# Mutating a nanobody against CheW

The site on CheW, a chemotaxis protein here taken from a Gammaproteobacteria bacterium, posed a mixed chemical problem. Hydrophobic strand residues lay among charged side chains and exposed backbone groups, so a binder had to cover nonpolar surface while accommodating polar neighbours. All structures and binding effects described here were computed, not observed.

Target: MSEIEIEQLDIDDLTLTGEQYLLFNVAADTYAIPVTQIREIIEYTEPTQVPMTPDFVSGIINLRGGAVPVINLACKFEQDQQEITKRTCIIIAEVDGSENKRILGCLVDKVQQVRDIPEEAIEPAPKLGSTIDTRFIKNMAKINERFIIILDINNVLSLEELEIVEMMQENSLDV

Starting nanobody: QVQLQESGGGLVQPGGSLRLSCAASGTTGPLPFMGWYRQAPGKERELVASILSFGLPDYAESVEGRFTISRDNVKNTLYLQMNSLKPEDTAMYYCRDIRNKSWGQGTQVTVSS

Predicted complex (target, then binder):
């Protein structure tokens, strides 16, 4: 932590300045992303499949008239895909696009709750024993002897994959 | 700009009940993360309860079983049903849009005999 970050905090609000994360599950693991990167969480709705897209692309959903591409995180992380249940959710996240921020739907097995993750619980991403590609991991957190994978949502898609998703979204709006 | 307006506070006897409301305006969809916080005199502001846009409440240990958070996404309104109130529940109660870290102006709850 730099000293500049400390100077950005109001002394009276120190207890309210912790980073807050949405915790969610993909296969056997618990993940987190900052709530500031999340636009919306919706119950599962079946995406419209788009031919000739990578296997991790579930398709397109209509969100209040806008087309939102949906990716299957279990598939992207090369994990066993779970059956769709009433707990299955789509997290609508903000990601960096080629020119502008974009929204992306992320299919997850369930969402948990919003939690504060204190800095002292955050550890560097491990090199060994990772269940997913370490490029997707920003940090790890250890809470009550359980590990939580803090995703770098902007690194989950490669630039080439992001271009595919952006083209899907733009072509779907041509109605 | 999202604007939050709390109501429903007041004076109540120990063991009584109150229902707080928070109307949210200036948004095009449900806010993903909302919560109730409280601040007693001389104390820091603390989380009381939070809820996701499609449900799934979470409660501070001190209020679990007595308070119920809920929301109506059609009206964009957040609720807190407070039962079995105790003097230590006396505080200014605030509605919060957790993602954007914005607050309402608060509504006072006073529990006294």
């Amino acid at each position: 932590m730099s000293e500049i970050e400390i100077e950005q905090l109001d002394i009276d609000d120190l207890t309210l300045t912790g980073e807050q994360y949405l915790l969610f599950n993909v296969a056997a693991d618990t993940y987190a992303i900052p709530v500031t990167q999340i636009r919306e969480i919706i119950e599962y709705t079946e995406p419209t499949q788009v031919p000739m897209t990578p296997d991790f692309v579930s398709g397109i959903i209509n969100l209040r008239g806008g087309a939102v591409p949906v990716i299957n995180l279990a598939c992207k992380f090369e994990q066993d895909q779970q059956e769709i249940t009433k707990r299955t959710c789509i997290i609508i996240a903000e990601v960096d696009g080629s020119e502008n921020k974009r929204i992306l739907g992320c299919l997850v097995d369930k969402v948990q709750q919003v939690r504060d993750i204190p800095e002292e619980a955050i550890e560097p991403a491990p090199k060994l024993g990772s269940t997913i590609d370490t490029r997707f991991i920003k940090n790890m957190a250890k809470i009550n002897e359980r590990f939580i994978i803090i995703l770098d949502i902007n690194n989950v898609l490669s630039l080439e994959e992001l271009e595919i998703v952006e083209m899907m979204q733009e072509n779907s709006l041509d109605v | 700009q999202v604007q939050l307006q709390e109501s429903g506070g007041g004076l109540v006897q120990p063991g009584g009940s109150l229902r707080l409301s928070c109307a949210a305006s200036g948004t095009t969809g449900p806010l993903p993360f909302m919560g109730w916080y409280r601040q007693a005199p001389g104390k820091e502001r603390e989380l009381v309860a939070s809820i996701l846009s499609f449900g799934l409440p979470d409660y501070a240990e001190s209020v679990e079983g007595r308070f119920t958070i809920s929301r109506d996404n059609v009206k964009n309104t957040l609720y807190l049903q407070m039962n079995s109130l105790k003097p230590e529940d006396t505080a200014m109660y605030y509605c919060r849009d957790i993602r954007n870290k914005s607050w309402g102006q608060g509504t006072q709850v006073t529990v006294s005999s």

Numbering runs sequentially along each chain, without an antibody scheme. Each variant was built on the running best and compared with it.

## R99K

R99K made no appreciable difference to predicted binding. In the binder's CDR3, arginine had hydrogen-bonded to the backbone of target T36 and I38 and paired with E94, but lay near positive R39. Lysine kept the I38 bond and gave up both the salt bridge and the repulsion, perhaps an even trade. It was not kept.

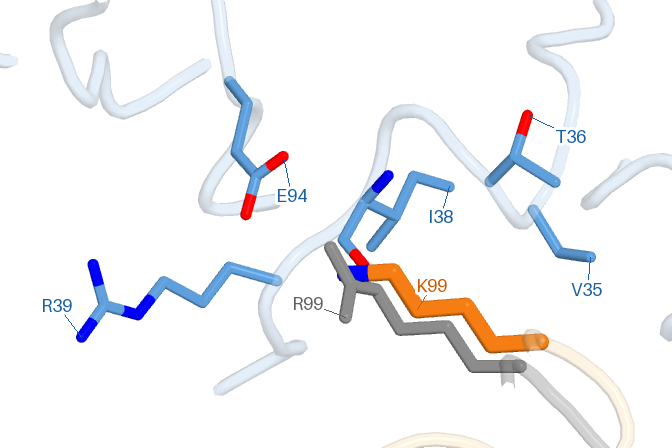
R99K near target T36, I38, R39 and E94, with the old side chain gray, the new one orange and target residues blue. Only one of the repeated predictions is pictured each time, with dashes for its possible hydrogen bonds; only those that persist from model to model count as bonds in the text.

## D58G

Given D58G, the binder was predicted to bind better. The CDR2 aspartate had touched target Q113 and formed a salt bridge with R115, whereas glycine only grazed Q113. The binder repositioned: its S53 lost a backbone hydrogen bond, but its Y37, R45 and I98 gained contacts with target D116, D12 and Q20, respectively. Removing the side chain may have allowed a better overall fit. This became the running best.

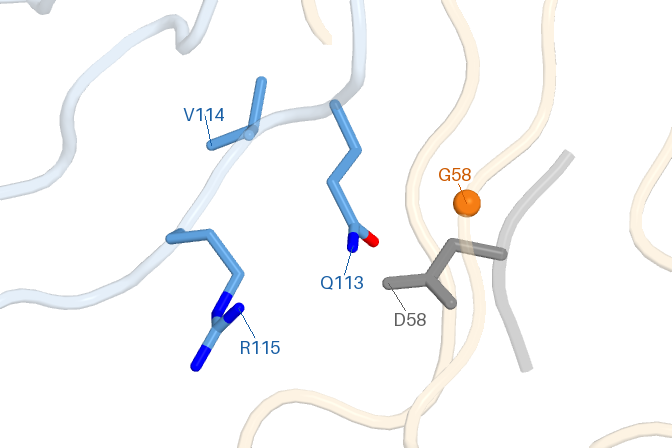
D58G beside target Q113, V114 and R115.

## F33W, R99Y and K101Y

When F33W, R99Y and K101Y were introduced, the modelled complex was far weaker, with no reliable placement of the binder. In CDR1, F33 had sat among target L22, V35, I38, I41 and V114. Tryptophan may have crowded this hydrophobic patch, but the tyrosines also removed CDR3 salt bridges to target E94 and E19. The variant was discarded.

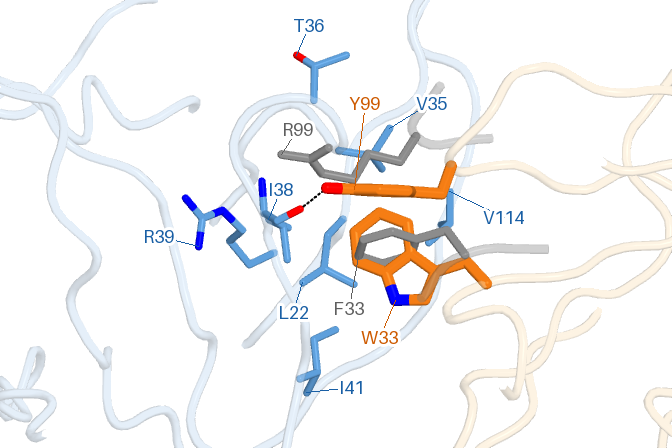
R99Y and F33W with target L22, V35, T36, I38, R39, I41 and V114.

## F33L and G58A

Carrying F33L and G58A, the binder was severely impaired in predicted binding and could not be placed with confidence. Leucine might have underfilled the hydrophobic patch, or alanine might have obstructed the fit near target Q113. Neither was kept.

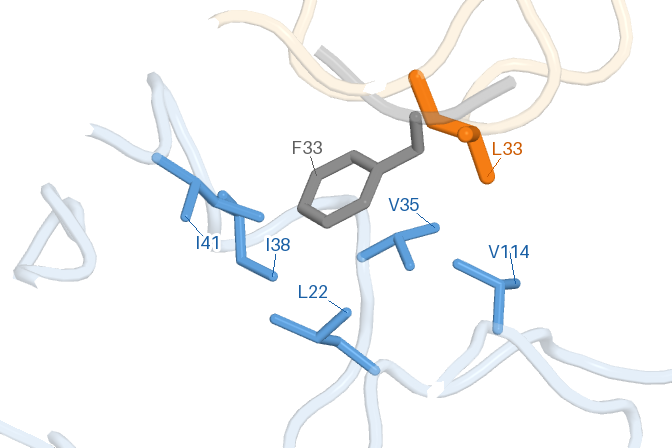
F33L among target L22, V35, I38, I41 and V114.

## L52I, L56I and R99K

L52I, L56I and R99K together were predicted to improve binding. In CDR2, I52 extended leucine's contact with target I41 to Q113 and V114, while I56 stayed against V111. K99 held the backbone bonds to T36 and I38 without arginine's repulsion from R39, and binder S53 regained its bond to the I41 backbone. Broader packing may have outweighed the loss of salt bridges, including that to E94. All three mutations were carried forward.

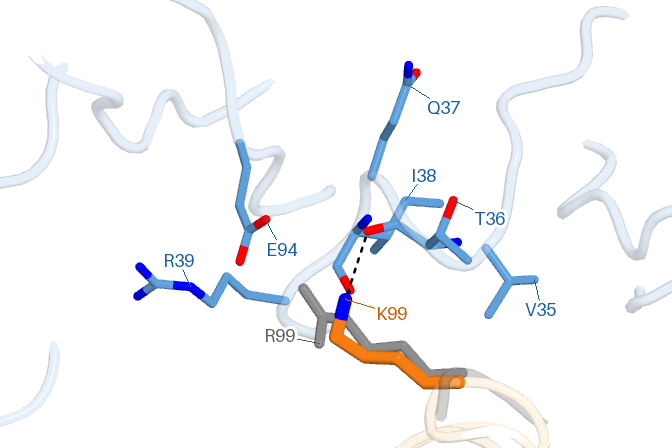
R99K beside target V35, T36, I38, R39 and E94.

## S53Y and R96K

With S53Y and R96K, the binder was expected to bind far worse. K96 in CDR3 preserved arginine's hydrogen bond to target Q20. Y53 lost serine's hold on I41, and neighbouring binder I52 left Q113 and V114. The bulky ring may have disturbed CDR2, although it was not tested alone. The pair was dropped.

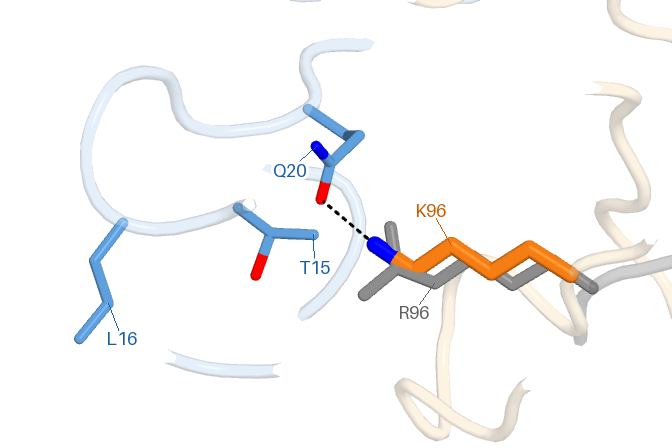
R96K near target T15, L16 and Q20.

## P32L and F54N

Once P32L and F54N were introduced, the computed complex was tighter. In CDR1, proline had only brushed target R39, whereas leucine lay against I38 and E40. In CDR2, asparagine surrendered most of phenylalanine's contact with I41, I42 and E43, and binder S53 lost its backbone bond. Framework E44 and L47 reached target T17 and R115. Gains in CDR1 and the framework plausibly outweighed the CDR2 losses, and this became the running best.

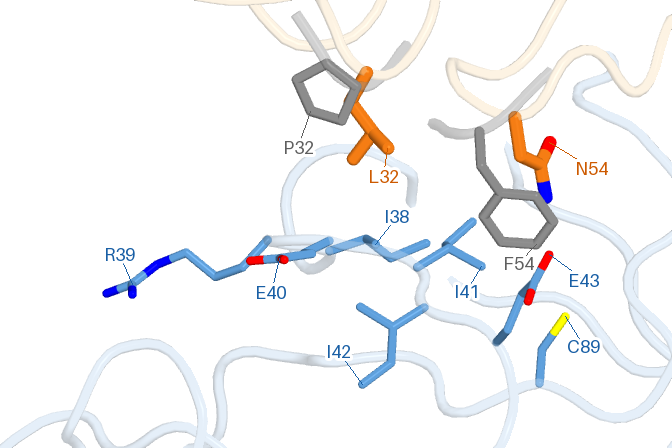
F54N and P32L along target I38, R39, E40, I41, I42 and E43.

## I56D

Bearing I56D, the binder was greatly impaired in modelled binding. Isoleucine had rested against target V111, while aspartate made only glancing contact with V111 and Q112. The likely cost was replacing hydrophobic packing with an unpaired charge. I56 stayed.

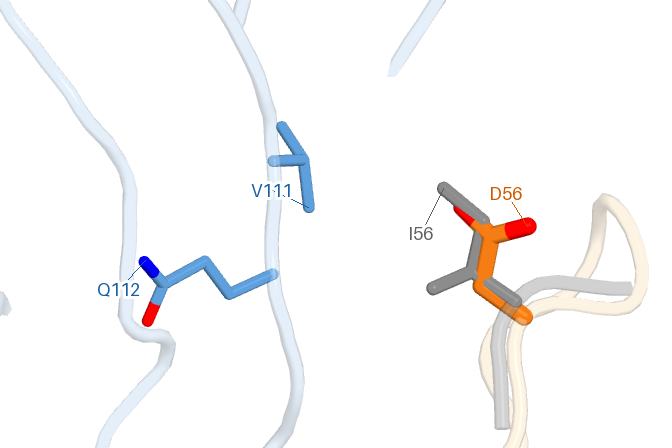
I56D beside target V111 and Q112.

## M34L, I52L and K99R

M34L, I52L and K99R were predicted to impair binding. Position 34 in CDR1 had no lasting target contact either way. L52 pressed on target I41 and V111, which isoleucine had only skimmed, but binder I56 lost V111. R99 kept the backbone bonds while bringing positive charge near target R39. Either change could have contributed, and the variant was set aside.

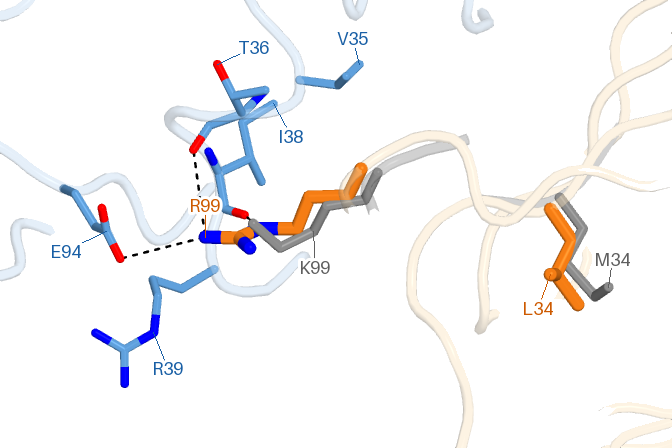
K99R and M34L, with target V35, T36, I38, R39 and E94.

## P57T

Given P57T, the binder was predicted to bind about as before. Both residues at this CDR2 position merely skirted target Q112 and Q113, suggesting a peripheral role. Proline was retained.

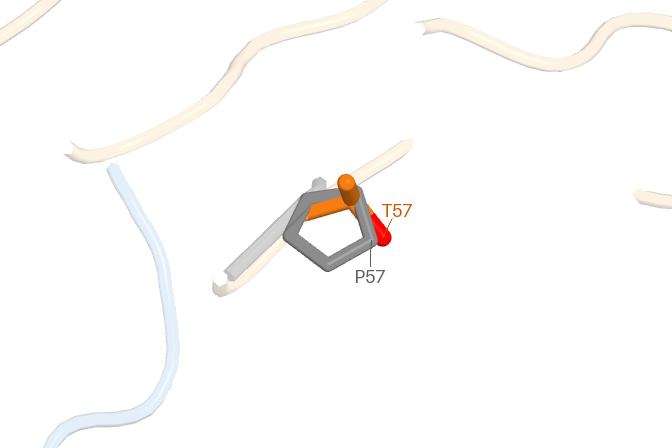
P57T, with no target residue close enough to be drawn.

## I98L and K99R

When I98L and K99R were introduced, the modelled complex was essentially no different. In CDR3, L98 kept target V114 but lost Q20, which binder Y37 picked up. R99 kept the I38 backbone bond, lost the T36 bond and lay against R39 despite their shared charge. Neither was adopted.

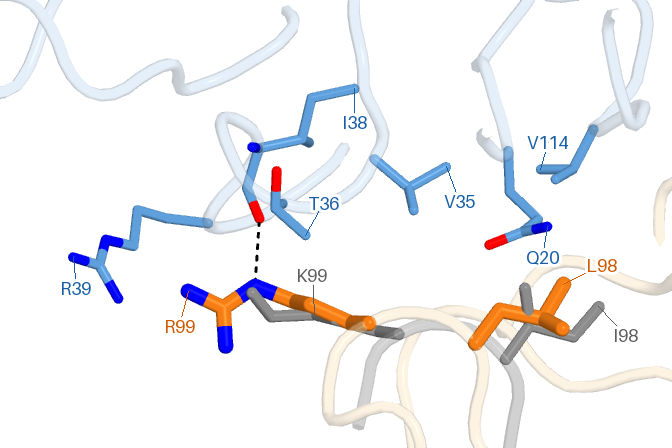
K99R and I98L with target Q20, T36, I38, R39 and V114.

## I98L

Carrying I98L alone, the binder was unchanged in predicted binding. Leucine again held target V114 and ceded Q20 to binder Y37, so either hydrophobic isomer seemed adequate. I98 stayed.

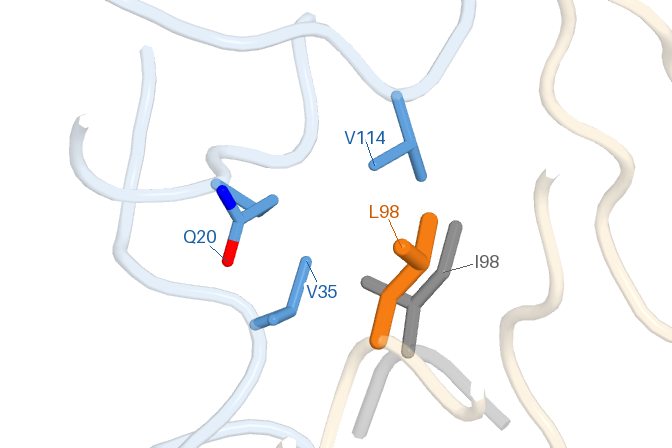
I98L near target Q20, V35 and V114.

## G29S, P57T and I98L

G29S, P57T and I98L were expected to leave binding about the same. Position 29 in CDR1 stayed clear of the target, T57 remained marginal, and L98 repeated its exchange at target Q20. The running best stood.

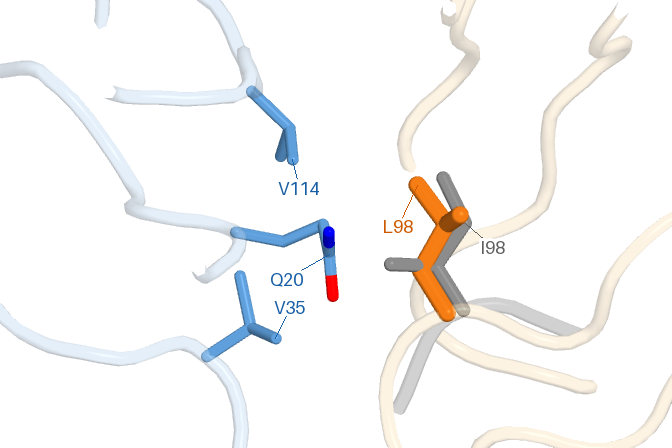
I98L beside target Q20, V35 and V114.

## S50K

With S50K, the binder was expected to bind far worse. The CDR2 serine had hydrogen-bonded to the backbone of target V114. Lysine kept that bond and reached L9 and L14, but the binder moved, separating its F33 from target I38 and its Y37 from D116. The long, charged side chain seemingly did not fit the existing arrangement. S50 was retained.

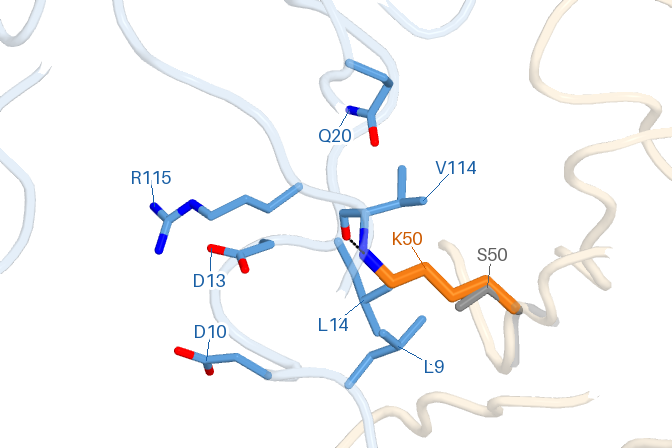
S50K near target L9, L14 and V114, with the old binder laid onto the new pose.

## G29S and I98L

When G29S and I98L were introduced, the computed complex was about as tight as before. S29, like glycine, formed no persistent contact, and L98 again held target V114 while releasing Q20. Neither was carried forward.

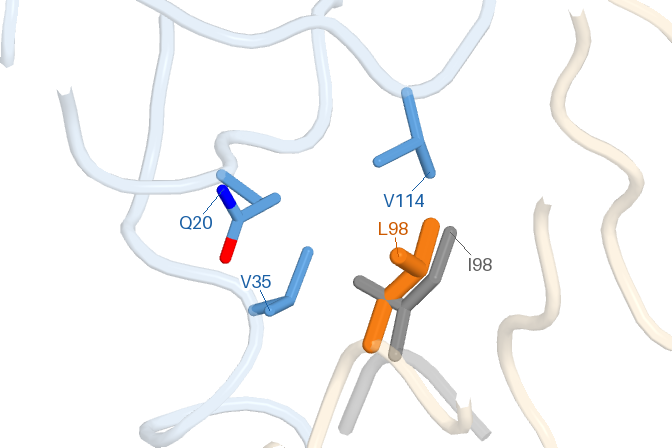
I98L with target Q20, V35 and V114.

## M34L

Carrying M34L, the binder was unchanged in modelled binding. Neither side chain engaged the target, which suggested that the earlier setback with I52L and K99R owed little to position 34. M34 stayed.

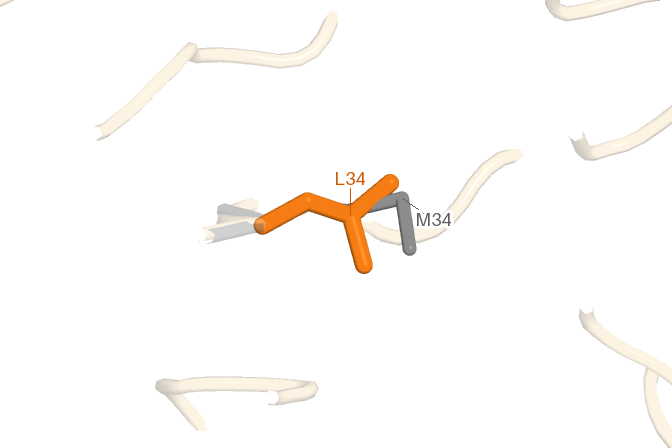
M34L, with no target residue near enough to be shown.

## The final design

The best design carried P32L, L52I, F54N, L56I, D58G and R99K. It was predicted to bind far better than the start, with a confidently modelled interface.

Final sequence: QVQLQESGGGLVQPGGSLRLSCAASGTTGPLLFMGWYRQAPGKERELVASIISNGIPGYAESVEGRFTISRDNVKNTLYLQMNSLKPEDTAMYYCRDIKNKSWGQGTQVTVSS

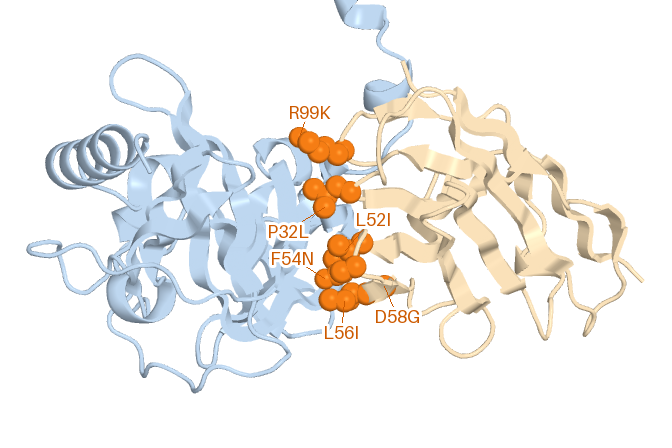
The final complex, with the target pale blue, the binder pale orange and side chains differing from the start as orange spheres.

## What this target wants

The predictions favored hydrophobic cover: binder F33 in the patch formed by target L22, V35, I38, I41 and V114, L32 against I38, an aliphatic residue at 56 against V111, and isoleucine or leucine at 98 against V114.

They also favored hydrogen bonds from a small S50 to the target's V114 backbone, from K99 to the T36 and I38 backbone, and from R96 to Q20. Arginine at 99 was tolerated in some settings. Framework Y37, E44, R45, L47 and W103 extended the interface over target D12, T15 to T17, R115 and D116. At binder position 58, glycine outperformed a salt-bridging aspartate, while positions 29, 34 and 57 accepted the substitutions tried.

The clearest things to avoid were aspartate at 56 and lysine at 50. Replacing F33 or enlarging S53 also looked risky, though those mutations were only modelled alongside others.